# Substitutions in a minibinder against a Marinilabiliaceae hydrolase

The target was a metal-dependent hydrolase of the endonuclease/exonuclease/phosphatase family, from Marinilabiliaceae.

Target sequence: MKTLFLSMVMALLLLTSCTNHKASLEVISFNIRLDHEGDGINQWKHRIPLVQSYLEEKKPAIIGMQEVLPNQLDDLKNIMEGYNFVAAGREDGINKGEACPVFFDKELLSLKDSGHFWLSETPEDPGSMSWGTHYPRIVTWTKLKIKENGKTLFFFNTHFSHISEEARIKSAEMLLQEIKRIAGVEPVILTGDFNTPAESGPYNTIINSADENFRLLNAEEIAETKSHGNITYNAFDPGYEGTRIDFIFVSESLKVKEHTVDEIKQDSLFISDHFPVRALLLLKRETTAIKPSNN

Starting binder sequence: MDYDLSGLSEQDREYFLAVLRLADIFVKSYKYITAYFARAAKTEGIEKAAADFAARLDRLVARTVELYEELPTGG

Computed backbone of the complex, before any changes:
């Protein structure tokens, strides 16, 4: 009787501990601003220490970046030694032009699969362009396994065209089609500079998927706690009155605990002409002892 | 995967890896085209889907050759 009771208490304590433990992931979307001599005091070489300090403080599990030139990717590799990454140049799928890299904490996550596609009528063709855009637009994606619990998720990172709402709508349609094809029903995180505000045509295309089994939500809109009302594009100008064009979108299977825009600057030095967007995400623990086959 | 690259210069290692990266791009793009063809056959008709597949494959082959010719050979 006493031995059975003690065994039942120990089993209950173990079950309570398991059910209270939730896997959490801090994620960032960050347009770092390409290295451009015309940026003066805000040139990349002057911003690197601020970027490094920010990343060391926040320690994101996953970060999607935009406007990353080859030399900037080399610098990021040096300051982000605790991270693995996936990157390709948007012009050739190798190393030419801006990249949209995904960095992930190598102690928290392992890479299971990855790839790239272009926002065009021929997304398989490296550097392809459509819809009258001026630059190729690459999507970088990763399938990541959370080491702690064995769950997988997909992370997509991109940068939409700045010159045409029609091009951005077509990009959103293509992007959703590819995300659904690649990720199926698995958890999805989408980061980017979308060059368009909330409630715009491209934005509404993203959040109003017609597929009953696939929907993306703006992490800010569903966050339990948020810092509110700030712009993401600052133009290196303290008085700039802009809007949000950088977003984190998540599938319905993810909870958003916190969302913020980190207004990082030091005197007249900005971390970038965009502020980082940060969210703390939770994956629900399955309550059953039996998991789907891991084949 | 893991290749024995001992004895190669740093330039030759980088070139070898760039060629493998290009091959990986081709394989992934080809898989995309075949998956697209299967879907398009159902939604756009088999003759149009097959013609589009052939055109995309021709473009992919030509693009792969262009990218190969642009690889730095190590100066």
């Amino acid at each position: 009787m006493k031995t059975l009771f003690l065994s039942m208490v120990m089993a209950l304590l173990l079950l309570t501990s398991c059910t209270n433990h939730k896997a959490s992931l801090e994620v960032i979307s960050f347009n770092i601003r390409l290295d451009h001599e015309g940026d003066g005091i805000n040139q990349w070489k002057h911003r690197i220490p601020l970027v490094q300090s920010y990343l060391e403080e926040k320690k994101p599990a996953i970060i999607g970046m935009q406007e990353v030139l080859p030399n900037q990717l080399d610098d990021l590799k040096n300051i982000m030694e605790g991270y693995n990454f996936v990157a390709a140049g948007r012009e050739d799928g190798i190393n030419k032009g801006e990249a949209c890299p995904v960095f992930f904490d190598k102690e928290l996550l392992s890479l299971k699969d990855s790839g790239h596609f272009w926002l065009s009528e021929t997304p398989e063709d490296p550097g392809s362009m459509s819809w009258g855009t001026h630059y190729p637009r690459i999507v970088t994606w990763t399938k990541l396994k959370i080491k702690e619990n064995g769950k997988t998720l997909f992370f997509f990172n991109t940068h939409f065209s700045h010159i045409s709402e029609e091009a951005r709508i077509k990009s959103a349609e293509m992007l959703l089609q590819e995300i659904k094809r690649i990720a199926g029903v698995e958890p999805v995180i989408l980061t980017g500079d979308f060059n368009t505000p909330a409630e715009s045509g491209p934005y509404n295309t993203i959040i109003n998927s017609a597929d009953e089994n696939f929907r993306l939500l703006n992490a800010e809109e569903i966050a339990e706690t948020k810092s509110h009302g700030n712009i993401t594009y600052n133009a290196f100008d303290p008085g700039y009155e802009g809007t949000r064009i950088d977003f984190i979108f998540v599938s319905e299977s993810l909870k958003v605990k916190e969302h913020t825009v980190d207004e990082i600057k030091q005197d007249s030095l900005f971390i970038s002409d965009h502020f980082p967007v940060r969210a703390l995400l939770l994956l629900k623990r399955e309550t059953t002892a039996i998991k789907p086959s891991n084949n | 995967m893991d290749y024995d690259l001992s004895g190669l210069s740093e330039q030759d290692r980088e070139y070898f890896l760039a060629v493998l990266r290009l091959a990986d791009i081709f394989v992934k793009s080809y898989k995309y085209i075949t998956a697209y063809f299967a879907r398009a056959a159902k939604t756009e008709g088999i003759e149009k889907a097959a013609a589009d597949f052939a055109a995309r494959l021709d473009r992919l082959v030509a693009r792969t050759v262009e990218l190969y010719e642009e690889l730095p050979t190590g100066g």

All structures and binding effects described here were predicted by computation, and none was measured.

## Mutant 1: Y36R

Once Y36R was introduced, the predicted interaction between binder and target strengthened. Neither tyrosine nor arginine at this position in the binder's first helix touched the target consistently, so the contacts did not explain the gain. This mutant became the running best.

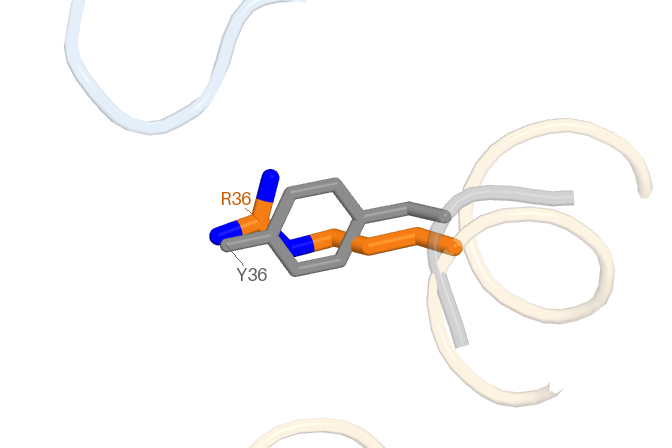
Y36R, with the old side chain gray and the new one orange; target residues, otherwise blue, are too distant to appear. Only one of the repeated predictions is pictured each time, with dashes for its possible hydrogen bonds; the text counts only contacts that most of the models share.

## Mutant 2: G74P

G74P left the binder's modelled hold on the target about as it was. Proline restricts a backbone far more than glycine does, but this loop position had no lasting target contact with either residue. The substitution was not kept.

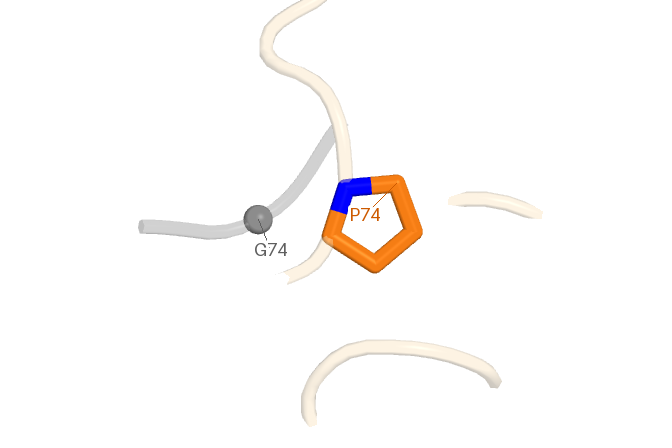
G74P, with no target residue close enough to draw.

## Mutant 3: R56K+R59H

Consider R56K+R59H: it was predicted to hurt binding severely. On the binder's second helix, R56 had hydrogen-bonded to the backbone of target E121 and formed a salt bridge with target E124, while binder R59 paired with target D125. The mutant could not be placed reliably and was discarded. Shorter side chains may have broken these links, though neither substitution was tested alone.

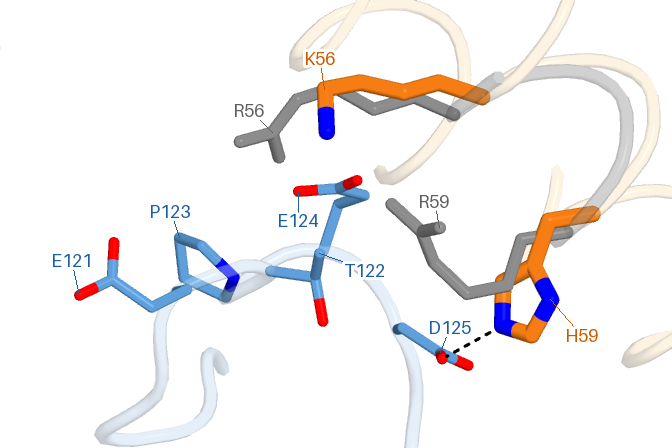
R56K+R59H beside target residues E121 to D125.

## Mutant 4: R56Y

With R56Y in place, the binder fell far short of the running best in predicted binding, and no dependable complex emerged. Tyrosine lacks the positive charge that had paired with target E124, and probably could not reproduce the bond to the target's E121 backbone. R56 stayed.

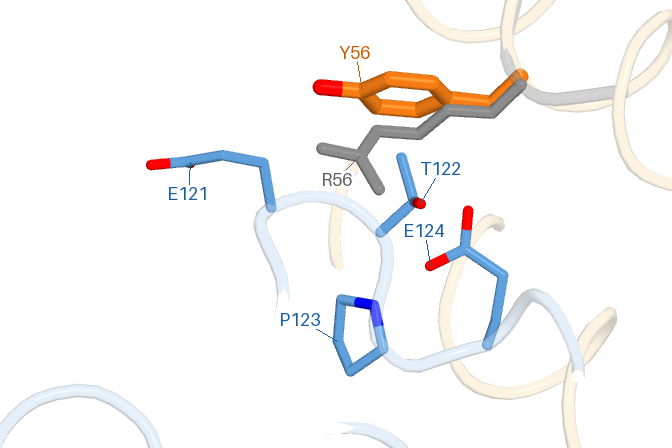
R56Y laid onto the earlier design's pose, with target residues E121 to E124.

## Mutant 5: F37Q+A38V

After F37Q+A38V, the binder was expected to hold the target about as tightly as the running best did. Neither first-helix position engaged the target steadily, before or after. Binder L22 gained packing against target I94 without evident benefit, and the pair was dropped.

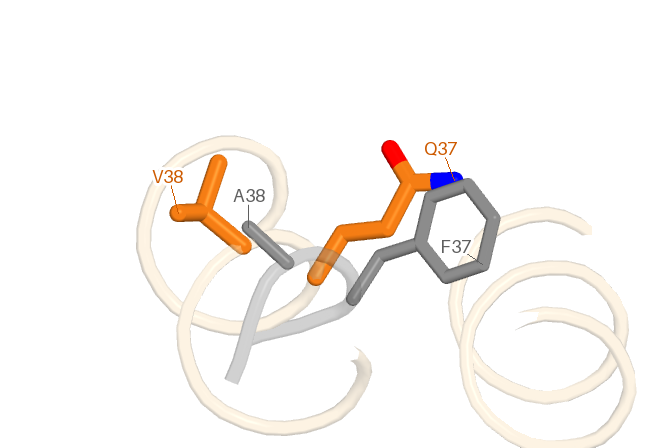
F37Q+A38V, with no target residue within drawing range.

## Mutant 6: L67R

The L67R mutant's computed affinity was far lower than that of the running best. Leucine on the second helix had rested against target D92 and P126, whereas the mutant's placement was uncertain. Despite the nearby aspartate, this spot apparently suited a compact hydrophobic side chain better than a long, charged one. L67 was retained.

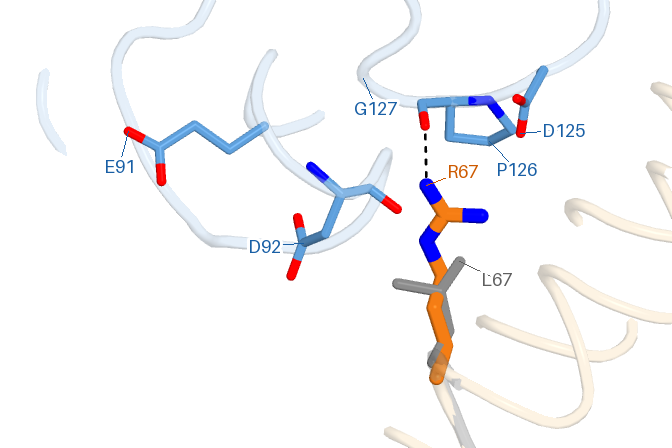
L67R near target E91, D92 and P126.

## Mutant 7: R39A

Once R39A was introduced, the modelled interaction persisted essentially unaltered. Alanine removed a first-helix positive charge lying near target R181 and made no stable contact itself. Any repulsion had presumably cost little, and the running best stood.

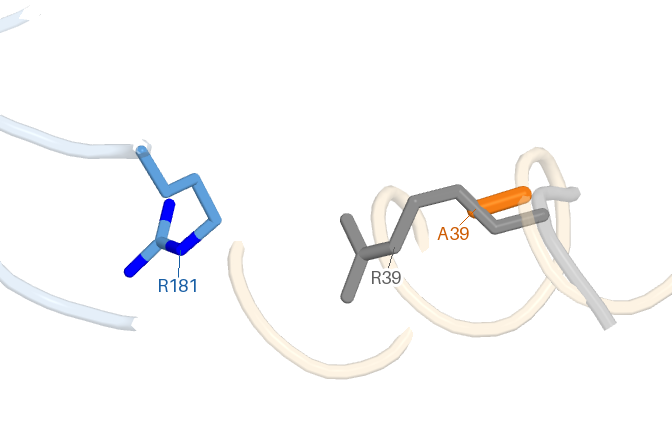
R39A with target R181.

## Mutant 8: R59Q+R63K

R59Q+R63K left the predicted hold far looser than that of the running best, with no trustworthy binding arrangement. Glutamine removed the charge facing target D125. On the same binder helix, R63 had hydrogen-bonded to the backbone of target E91 and P126, a span that lysine's single amino group might not bridge. Either change could have been responsible, and both were rejected.

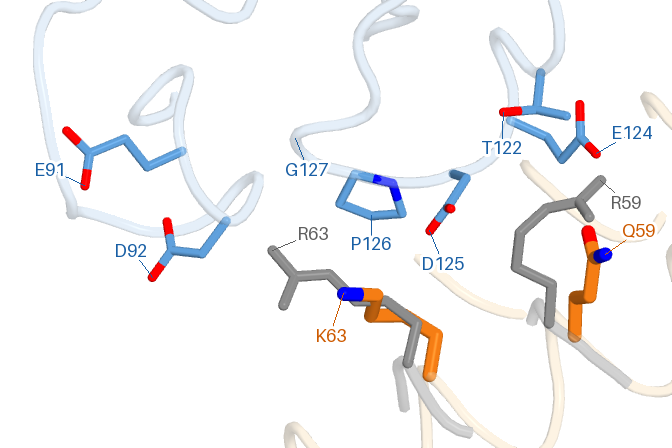
R59Q+R63K among target residues including E91, D125 and P126.

## Mutant 9: I25F

Take I25F next: it greatly harmed predicted binding. Isoleucine on the first helix had fitted against target G93 and P126. The mutant had no well-defined position on the target, perhaps because an aromatic ring was too bulky so close to these loops. I25 stayed.

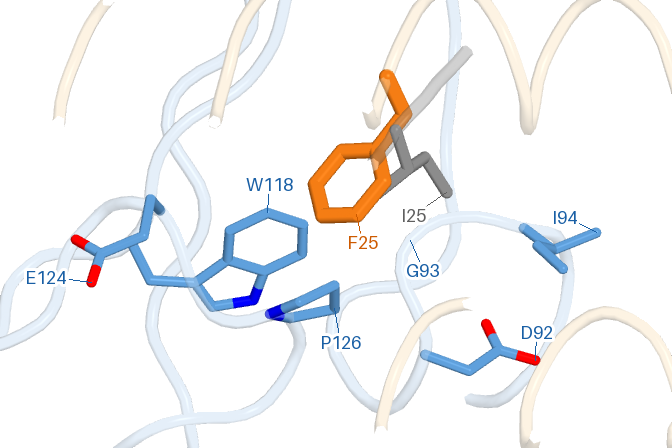
I25F with nearby target residues, including G93, I94 and P126.

## Mutant 10: R59E+L60M

With R59E+L60M in place, the binder heavily underperformed the running best in the predictions and lacked a reliable bound position. Glutamate put a negative charge where arginine had paired with target D125, making repulsion plausible. Binder L60 had no steady target contact, but its replacement could also have contributed. Neither change was kept.

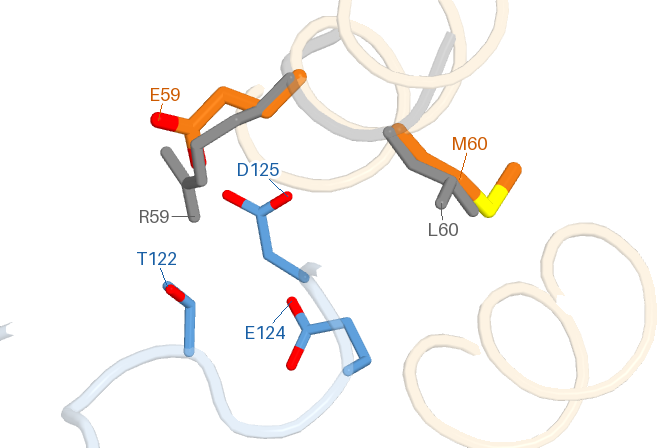
R59E+L60M laid onto the earlier design's pose, with target T122, E124 and D125.

## Mutant 11: R21Q

After R21Q, the binder was predicted to hold the target more tightly than the running best did. Glutamine on the first helix preserved the hydrogen bonds to the backbone of target A87 and G93, suggesting that they needed no charge, although packing against target I94 lapsed. Binder K28 gained a salt bridge with target D113 and packing against target W141. Binder R39 no longer lay near target R181, and binder R59 stopped packing against target D125. R21Q joined Y36R in the running best.

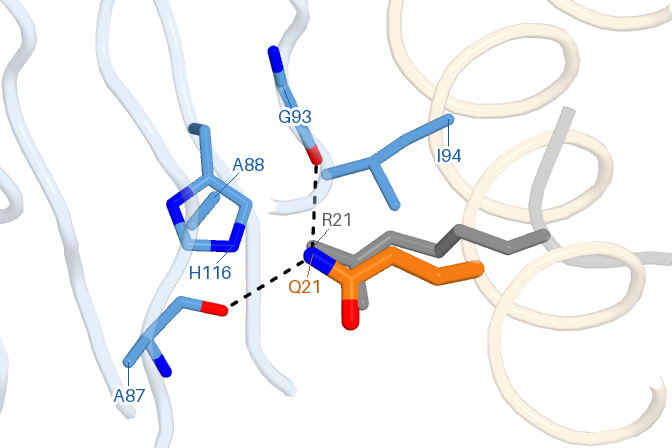
R21Q with target A87, A88, G93, I94 and H116.

## Mutant 12: D24A+F53A

The D24A+F53A mutant's computed affinity appeared higher than that of the running best. D24 on the first helix had only grazed target S114, while F53 on the second helix and both new alanines made no persistent target contact. Binder R59 regained packing against target D125, and binder K28 lost its hydrogen bond to the target's S114 backbone. These shifts did not clearly explain the gain or assign it to either substitution. Both were carried forward.

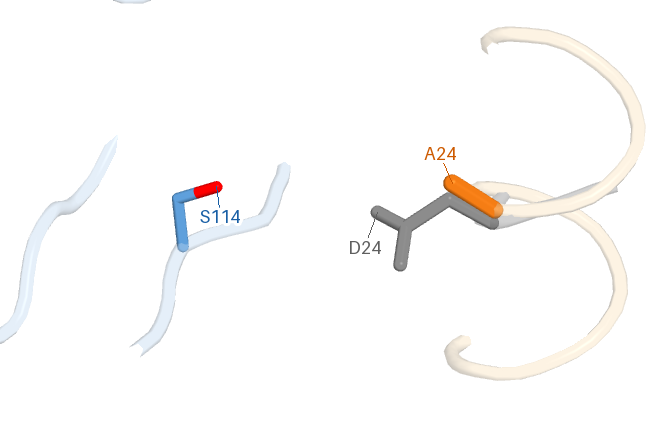
D24A beside target S114.

## Mutant 13: L71K

Once L71K was introduced, the predicted interaction weakened. Leucine in this binder loop had brushed target I94, whereas lysine found no steady partner. Even marginal hydrophobic cover may have been useful, though so light a contact was thin evidence. L71 was retained.

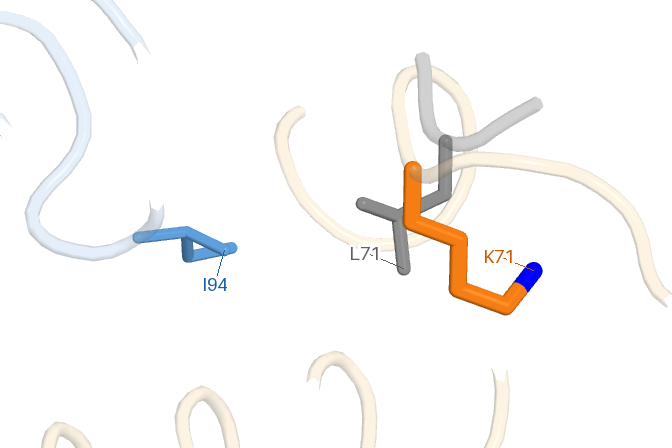
L71K beside target I94.

## Mutant 14: Q21N

Q21N left the modelled hold much looser. In the running best, glutamine bonded to the backbone of target A87 and G93 and by now also lay against target I94. Asparagine, one methylene shorter, only skimmed G93 and I94, suggesting insufficient reach. Binder L22, I25 and K28 also lost packing against target I94, G93 and W141, respectively. Q21 stayed.

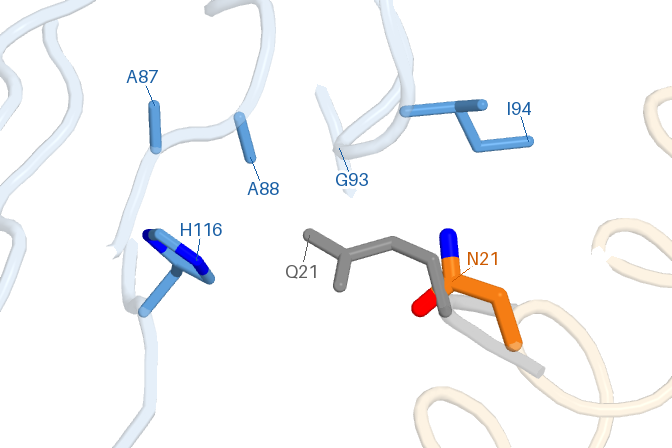
Q21N among target residues including A87, G93 and I94.

## Mutant 15: L22I

Now consider L22I: it hurt predicted binding. Both isomers touched target I94 from the first helix, but packing shifted elsewhere. Binder I25 gained it against target P126, while binder K28, R56 and R59 lost it against target W141, E124 and D125, respectively. Branching nearer the backbone may have altered how the helices sat, and the substitution was rejected.

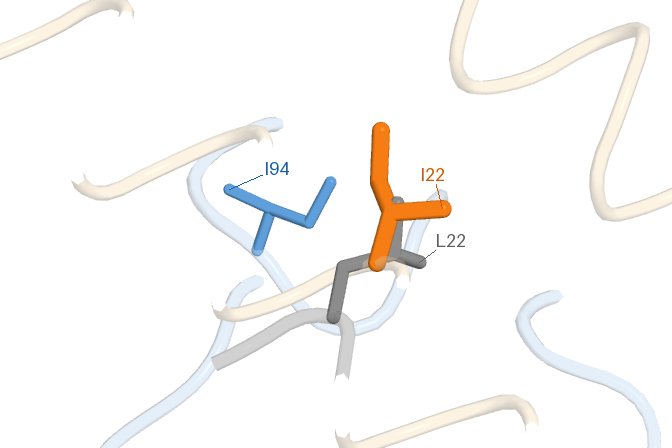
L22I next to target I94.

## Mutant 16: Y32K

With Y32K in place, the binder's computed binding fell far below that of the running best. The first-helix tyrosine had lain across target P123, E124, E178 and R181. Lysine still touched E124 and formed a salt bridge with E178, but brought a like charge near R181. The new ion pair apparently could not replace the ring's broad packing, so Y32 stayed.

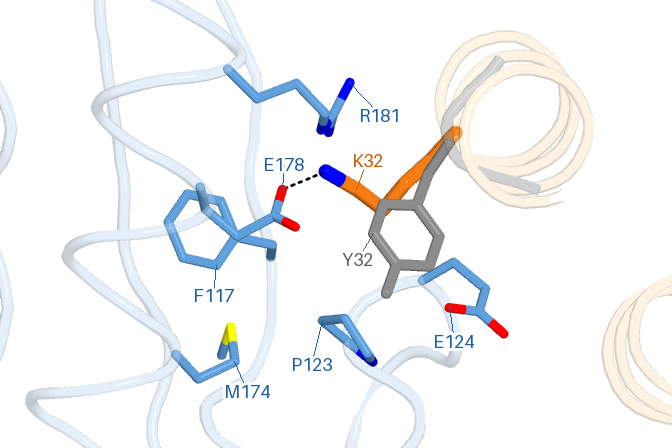
Y32K with target residues including P123, E124, E178 and R181.

## Mutant 17: Q21R

After Q21R, the binder was expected to hold the target far more loosely than the running best did. Arginine kept the bond to target A87 and the packing against target I94, but lost the bond to target G93. Binder K28 left target W141 and regained its bond to target S114, as in the preceding three mutants. A new salt bridge between binder R63 and target D125 evidently did not compensate. Arginine may have been too long for this site, and the reversion was discarded.

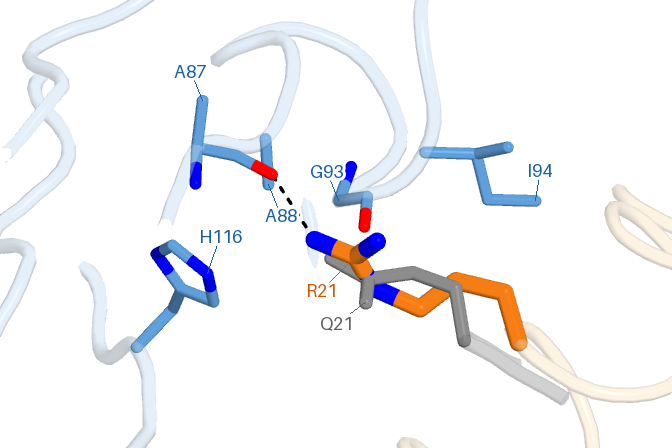
Q21R near target A87, G93 and I94.

## The final design and what the target favored

The best design was mutant 12, carrying R21Q+D24A+Y36R+F53A. Its predicted binding was far better than that of the starting binder, and its interface was modelled with confidence.

Final binder sequence: MDYDLSGLSEQDREYFLAVLQLAAIFVKSYKYITARFARAAKTEGIEKAAADAAARLDRLVARTVELYEELPTGG

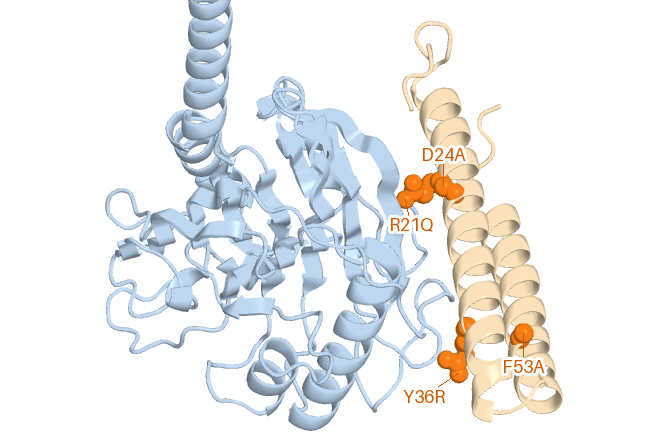
The final complex, with the target pale blue, the binder pale orange and side chains differing from the start as orange spheres.

On the binder's first helix, the predictions favored glutamine at position 21, reaching the backbone of target A87 and G93, over asparagine or arginine. They preferred leucine at 22 against target I94, isoleucine at 25 against target G93, and tyrosine at 32 across target P123, E124, E178 and R181. Binder K28 met target D113 and W141, and binder S29 and I33 met target E124, although these positions were never varied.

On the second helix, they favored arginine at 56 for target E121 and E124, and leucine at 67 against target D92 and P126. Arginines at 59 and 63 also appeared valuable, judging only from paired substitutions. Binder E70's salt bridge with target K96 went untested.

Overall, the predictions argued against adding bulk at binder position 25, branching near the backbone at 22, replacing the arginines facing the target's acidic loops, or trading packing for positive charge at 32, 67 or 71.